# Nanobody variants against a DprA winged helix domain

The target is a DprA winged helix domain-containing protein from Hydrogenophaga.

Target sequence: MLYTKTPQAWSTLPHPDVLGREAHTVILMANGRRSLRELSLLIGSDVTDLAFELCESGYLQPAAPAAQEQLLNE

Starting nanobody, numbered sequentially along the chain: EVQLVESGGGLVQAGGSLRLFCAASGFTVSDYNIAWLRQAPGKRREWVALISVRGRLLYADSVKDRFTISRDNAKNTVSLQMNSLKPEDTAIYFCARSPGPRYDLWGQGTQVTVSS

Computed backbone of the complex, before any changes:
């Protein structure tokens, strides 16, 4: 599953202290083109549970099908 | 026991104002991010505003410049001043505590109804 930022997430980007460093970094790197595995590798820890929490709280959302198709081609 | 209790909801005409309150018991509101969310009939819950531990104020675009979130540490409350209300602001409004990215404590909600 690929994730993108919601409008709620965009409001937090200037202020890393709101969600803390790890959550802020996950949101920053969630561009609709990175799987949870790729995000975890880039960040250096398993972010699967954190990404689900961010999605439940409204900071992340599933990417559109076209963006998910793009990941499979790269 | 930790609790959040919302109050201040009601019926108001479009263009009017309401102030919602979120009272906390069992914890200090300034130690957590506190958010307001709302749910209109037939719609999913949407985020409205957040006040962070350090006092940053964040708003959804749909309410920016009309709503103001604030915190009263002496009363251990967070409030939402809602001005220039529109029928589309009609919803149940919830406050929630966020120790990190997730909401771990919710109030029961308070109904706001904005008539034309």
């Amino acid at each position: 599953m690929l994730y993108t930022k919601t409008p709620q997430a965009w409001s937090t980007l200037p202020h890393p202290d709101v969600l803390g460093r790890e959550a802020h970094t996950v949101i920053l790197m969630a561009n609709g083109r990175r799987s949870l595995r790729e995000l975890s590798l880039l960040i250096g820890s398993d972010v699967t549970d954190l990404a689900f929490e961010l999605c439940e709280s409204g900071y992340l959302q599933p990417a559109a099908p076209a963006a998910q198709e793009q990941l499979l081609n790269e | 026991e930790v609790q959040l209790v919302e109050s201040g909801g009601g019926l108001v005409q479009a263009g009017g104002s309401l102030r919602l309150f979120c009272a906390a018991s069992g914890f200090t509101v300034s130690d957590y991010n506190i958010a307001w969310l709302r749910q209109a009939p037939g719609k999913r819950r949407e985020w409205v505003a957040l006040i962070s531990v350090r006092g940053r104020l964040l708003y959804a675009d749909s309410v920016k410049d009309r709503f103001t979130i604030s915190r009263d540490n002496a009363k251990n409350t967070v409030s939402l001043q809602m001005n220039s209300l529109k029928p589309e602001d009609t919803a149940i409004y919830f406050c929630a505590r966020s120790p990190g990215p997730r909401y771990d404590l919710w109030g029961q909600g308070t109904q706001v109804t904005v008539s034309s």

All structures and outcomes here are computed predictions, and none has been tested experimentally.

## 1. Positions 98 and 99

The nanobody's CDR3 receives glutamine in place of Ser98 and arginine in place of Pro99, neither of which contacts the target steadily. The variant ranks far higher and becomes the reference, the design that further changes build on. Gln98 hydrogen-bonds to target Tyr59, probably thanks to its longer reach. Arg99 finds no steady partner, but removing proline could alter the loop, so neither change can be credited alone.

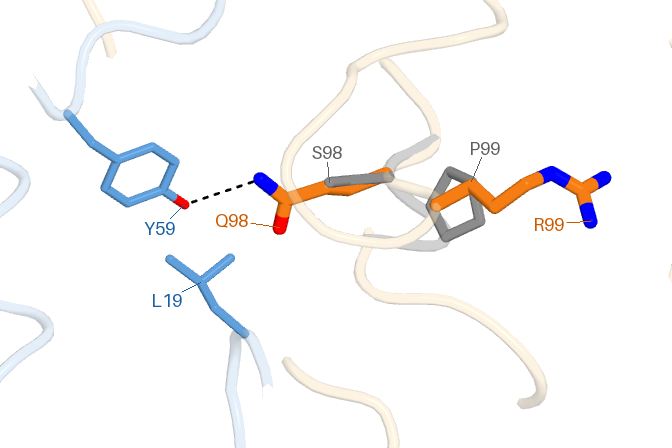
Glutamine in place of Ser98 and arginine in place of Pro99 near target Leu19 and Tyr59, with old side chains gray, new ones orange and target residues blue. The close-ups each come from a single predicted structure, whose polar contacts are dashed; the text counts only contacts that most of the models share.

## 2. Position 101

This variant has tyrosine in place of Pro101, a CDR3 residue that rests against target Leu50, Glu53 and Leu54 and bonds through its backbone to Ser57. Predicted affinity decreases sharply. Tyrosine keeps those contacts and adds target Leu19 and Ala23, so lost packing is not the explanation. Proline's rigidity may matter more than extra surface.

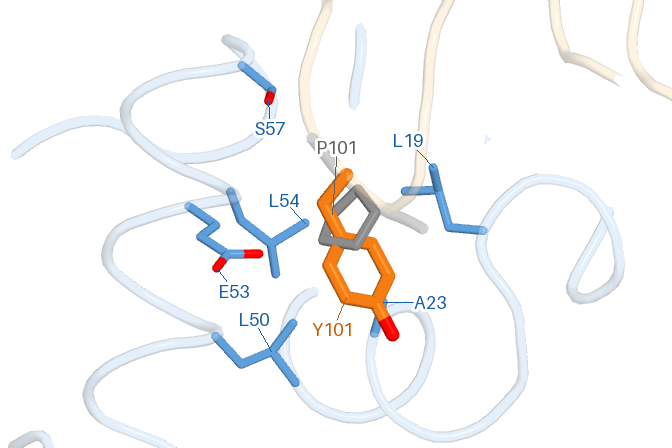
Tyrosine in place of Pro101, with target Leu19, Leu50, Glu53, Leu54 and Ser57.

## 3. Positions 58 and 100

The changes are tyrosine in place of Leu58, which lies against target His15 and Val18 from CDR2, and tryptophan in place of Gly100, which grazes target Leu19 from CDR3. The pair ranks much worse. No reliable binding pose emerges, and either large ring might crowd the interface.

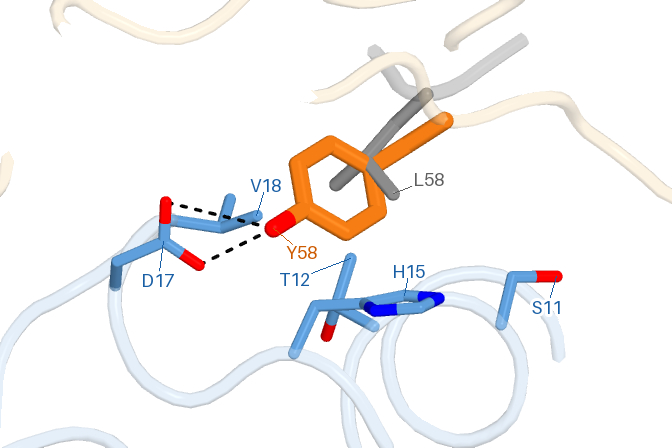
Tyrosine in place of Leu58, near target Ser11, Thr12, His15 and Val18.

## 4. Position 52

CDR2 takes glycine in place of Ser52, which only brushes target Asp17 and Val18. The change is predicted to diminish binding. Gly52 has no steady contact, and nanobody Arg54 loses its packing on Asp17, although other CDR2 residues gain contacts. Serine may help hold the loop in shape.

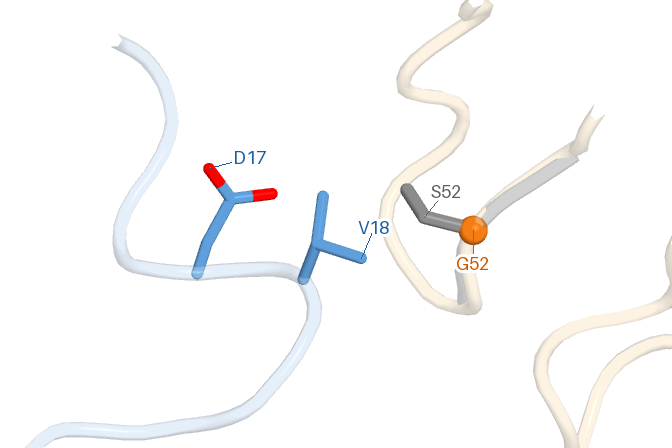
Glycine in place of Ser52, beside target Asp17 and Val18.

## 5. Positions 54 and 58

Two CDR2 changes come together: serine in place of Arg54, which leans on target Asp17, and histidine in place of Leu58, which touches target His15 and Val18. They are predicted to destabilize the complex greatly. Ser54 hydrogen-bonds to Asp17, while His58 bonds to target Ser11 and contacts Thr12 and His15, but not Val18. The new polar bonds may be poor compensation for leucine's hydrophobic contact, though the changes are not separated.

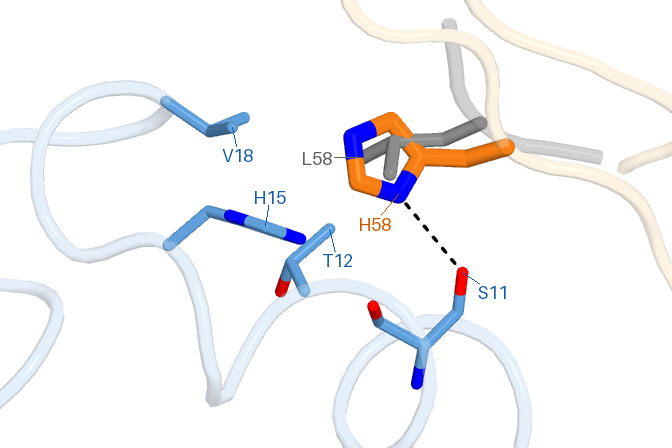
Histidine in place of Leu58, with target Ser11, Thr12, His15 and Val18.

## 6. Position 56

Here CDR2 has asparagine in place of Arg56, which hydrogen-bonds to target His15, forms a salt bridge with Asp17 and packs against both. The variant ranks better and is the new reference. Asn56 stays against His15 and hydrogen-bonds to Asp17. Nanobody Ser52 now bonds to Asp17 too, and nanobody Leu50 and Leu58 gain target Val18 and Thr12, respectively. The shorter side chain likely lets CDR2 settle closer.

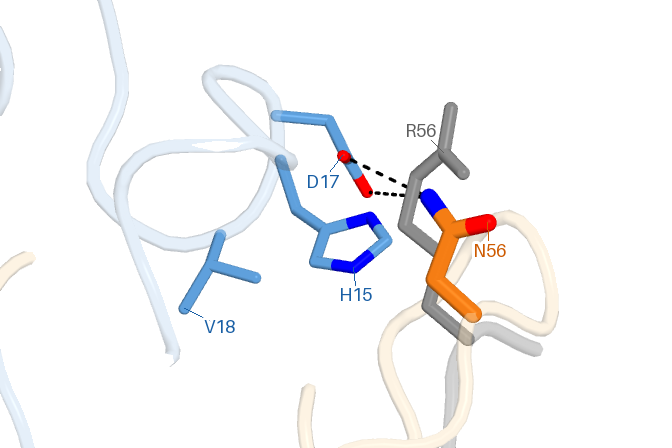
Asparagine in place of Arg56, with target His15, Asp17 and Val18.

## 7. Positions 102 and 103

CDR3 carries leucine in place of Arg102, which touches target Glu53, and tryptophan in place of Tyr103, which hydrogen-bonds to target Gln8 and rests on Ser57. The result ranks far below the reference. Leu102 still touches Glu53 but offers no complementary charge. Trp103 bonds to the Ser57 backbone and packs on Ser57 and Tyr59, without the Gln8 bond. Either loss could be responsible.

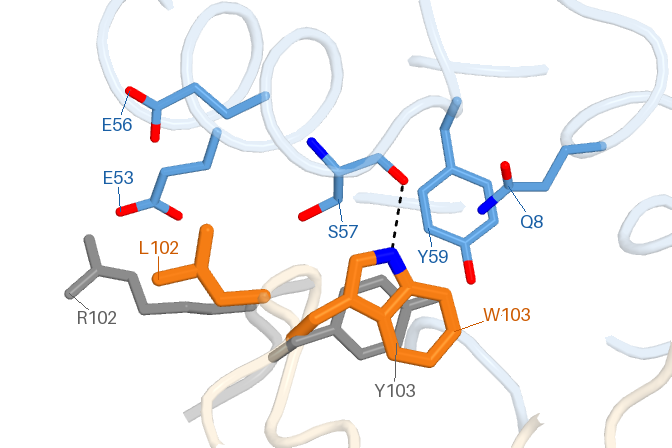
Leucine in place of Arg102 and tryptophan in place of Tyr103, with target Gln8, Glu53, Ser57 and Tyr59.

## 8. Position 103

The single change is aspartate in place of Tyr103, the partner of target Gln8 and Ser57. A large decrease in predicted affinity follows. Asp103 hardly reaches Ser57 and makes no bond to Gln8, and nanobody Pro101 loses target Glu53. Aspartate is probably too short, and its charge may be unwelcome near that glutamate.

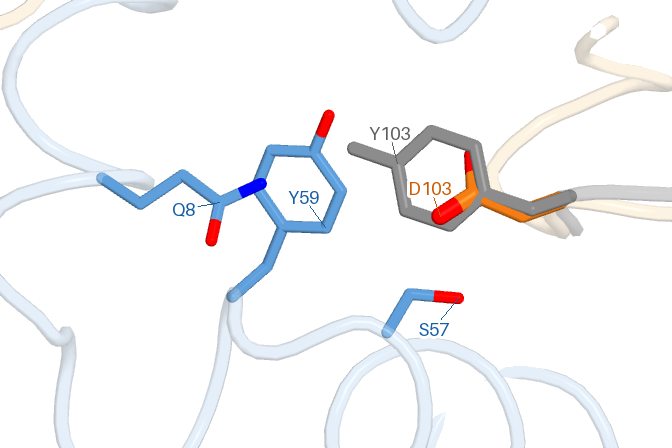
Aspartate in place of Tyr103, with target Gln8, Ser57 and Tyr59.

## 9. Positions 58 and 98

This variant combines asparagine in place of Leu58, now packed against target Thr12, His15 and Val18, with leucine in place of Gln98, which bonds to target Tyr59. It ranks much lower. The model cannot place it confidently, so no contacts can be read. Giving up both a hydrophobic contact and a hydrogen bond is a plausible cause.

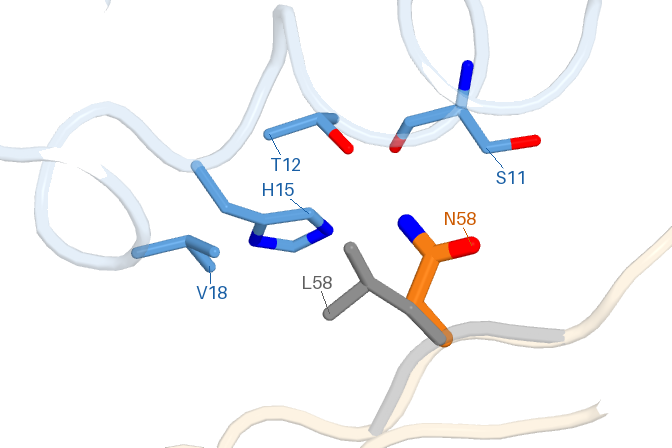
Asparagine in place of Leu58, laid onto the reference pose near target Ser11, Thr12, His15 and Val18.

## 10. Positions 58 and 100

The nanobody gets aspartate in place of Leu58, which covers target Thr12, His15 and Val18, and isoleucine in place of Gly100, which lightly touches target Val18 and Leu19. Together they are predicted to diminish binding severely. The pose is again uncertain. A charge may suit the Val18 surface poorly, or position 100 may lack room for a branched side chain.

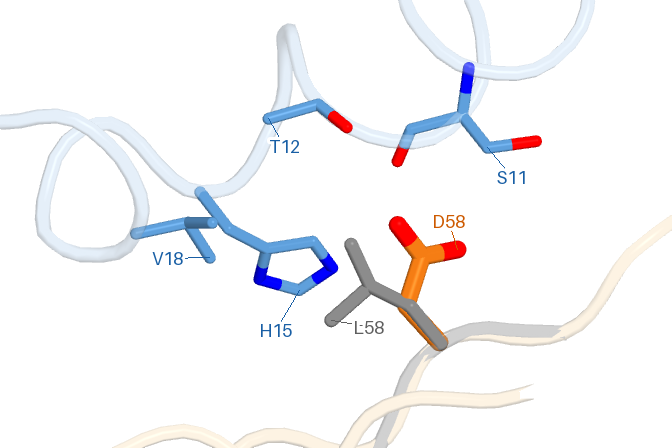
Aspartate in place of Leu58, laid onto the reference pose near target Ser11, Thr12, His15 and Val18.

## 11. Position 103

CDR3 has isoleucine in place of Tyr103, whose contacts are target Gln8 and Ser57. This ranks far worse. Like aspartate, isoleucine only skims Ser57 and lacks the Gln8 bond, and nanobody Pro101 again loses target Glu53. Since a charged and a hydrophobic replacement behave alike, tyrosine's length and hydroxyl are probably what count.

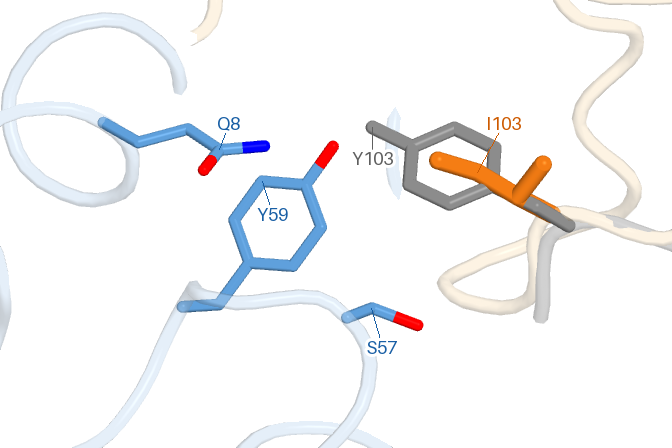
Isoleucine in place of Tyr103, with target Gln8, Ser57 and Tyr59.

## 12. Positions 56 and 98

The changes are arginine in place of Asn56, which contacts target His15 and Asp17, and leucine in place of Gln98, the hydrogen-bond partner of target Tyr59. Predicted affinity decreases steeply. Arg56 regains its His15 bond and Asp17 salt bridge, but nanobody Ser52 loses Asp17 and Leu58 loses Thr12 and His15. Leu98 packs on target Leu19 and Tyr59 without bonding. The drop exceeds the gain in variant 6, suggesting that Leu98 also costs something.

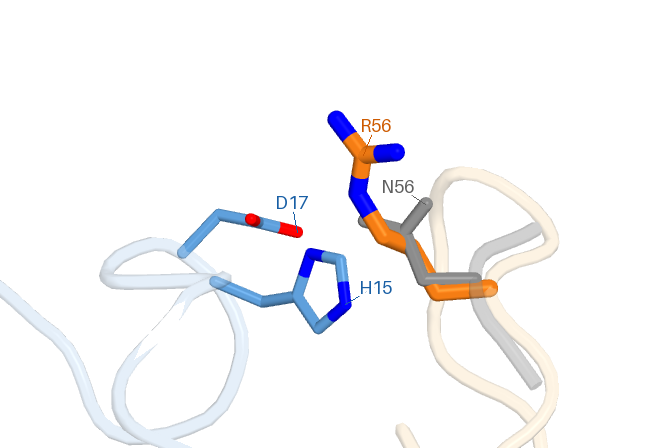
Arginine in place of Asn56, with target His15 and Asp17.

## 13. Positions 54 and 98

This variant pairs serine in place of Arg54, which rests on target Asp17, with glutamate in place of Gln98, which bonds to target Tyr59. It ranks lower. Glu98 keeps that bond and adds packing on Tyr59, while Ser54 bonds to Asp17 and nanobody Ser52 no longer does. Both changes make the nanobody more negative, which may be unfavorable against this acidic target.

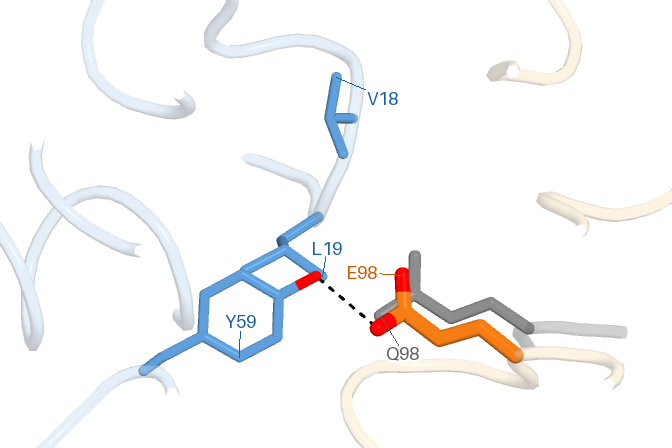
Glutamate in place of Gln98, with target Val18, Leu19 and Tyr59.

## 14. Positions 52 and 54

CDR2 receives histidine in place of Ser52, which hydrogen-bonds to target Asp17, and lysine in place of Arg54, which packs against it. The combination is predicted to destabilize the complex strongly. No dependable pose is found. Lysine preserves the charge, so histidine's bulk is the likelier problem, although it is not tested alone.

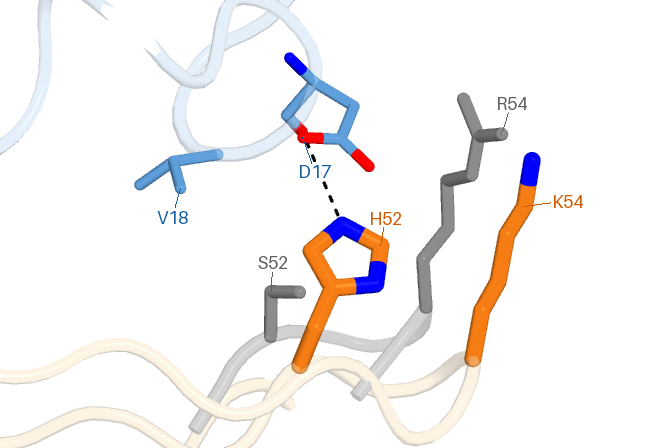
Histidine in place of Ser52 and lysine in place of Arg54, near target Asp17 and Val18.

## 15. Position 56

The change is tyrosine in place of Asn56, which sits against target His15 and bonds to Asp17. The variant ranks much worse. Tyr56 keeps only His15, and nanobody Ser52, Leu50 and Leu58 lose target Asp17, Val18 and His15, respectively. As with arginine, a large side chain seems to hold CDR2 away, here without a compensating salt bridge.

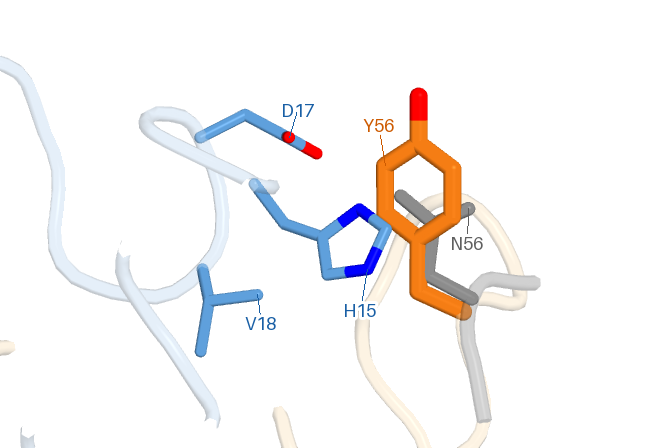
Tyrosine in place of Asn56, with target His15, Asp17 and Val18.

## 16. Positions 58 and 101

This variant has isoleucine in place of Leu58, which contacts target Thr12, His15 and Val18, and leucine in place of Pro101, which contacts target Leu50, Glu53, Leu54 and Ser57. Predicted affinity decreases greatly. Ile58 gains Ser11 but loses Val18. Leu101 keeps proline's contacts and adds target Leu19, while nanobody Tyr103 loses its packing on Ser57. Altered shape at 58 or lost rigidity at 101 could each contribute.

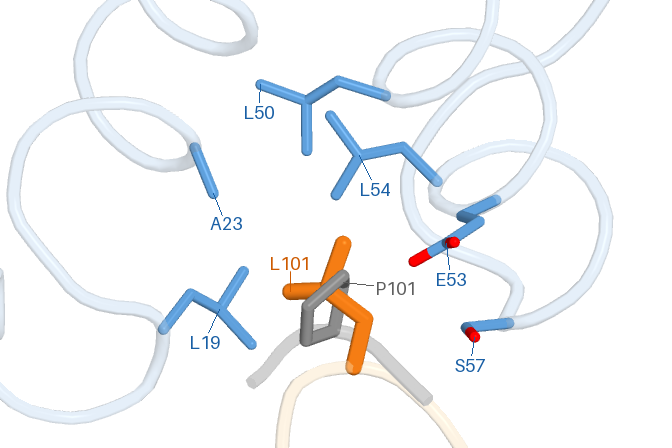
Leucine in place of Pro101, with target Leu19, Leu50, Glu53, Leu54 and Ser57.

## What the predictions favor

The best design is variant 6, with asparagine in place of Arg56, glutamine in place of Ser98 and arginine in place of Pro99. It ranks far above the start, and its modelled interface is moderately confident.

Final sequence: EVQLVESGGGLVQAGGSLRLFCAASGFTVSDYNIAWLRQAPGKRREWVALISVRGNLLYADSVKDRFTISRDNAKNTVSLQMNSLKPEDTAIYFCARQRGPRYDLWGQGTQVTVSS

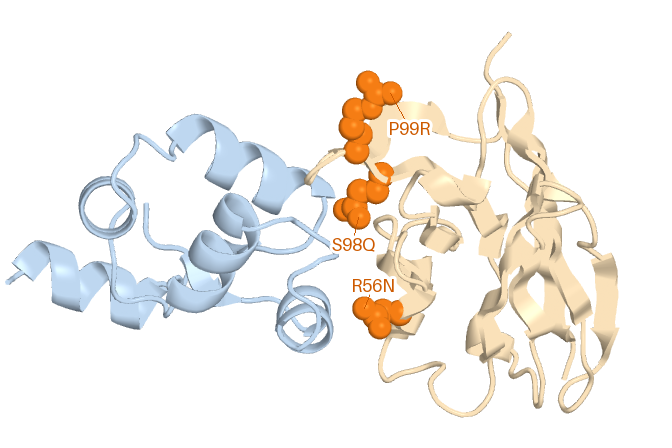
The final complex, with the target pale blue, the nanobody pale orange and the side chains that differ from the start as orange spheres.

At the target loop holding His15, Asp17 and Val18, the predictions favor compact polar residues at nanobody positions 52 and 56, with hydrophobic support from Leu50 and Leu58. Arg54 rests on Asp17, and Asn33 in CDR1 bonds to the Val18 backbone. Every variant replacing Arg54, Leu58 or Gly100 ranks lower, though always with a second change present.

In CDR3, they favor a neutral hydrogen-bonding residue at 98 for target Tyr59, alongside Arg99. Rigid Pro101 and positive Arg102 face the target helix carrying Leu50, Glu53 and Leu54. Tyr103 spans target Gln8 and Ser57, and framework Trp47 packs on Gln8 and Ser11.

They disfavor bulky side chains at 56 and 101, glycine at 52, shorter side chains at 103 and, less certainly, added negative charge. Extra contacts alone are a poor guide, since several variants gain them and still rank lower.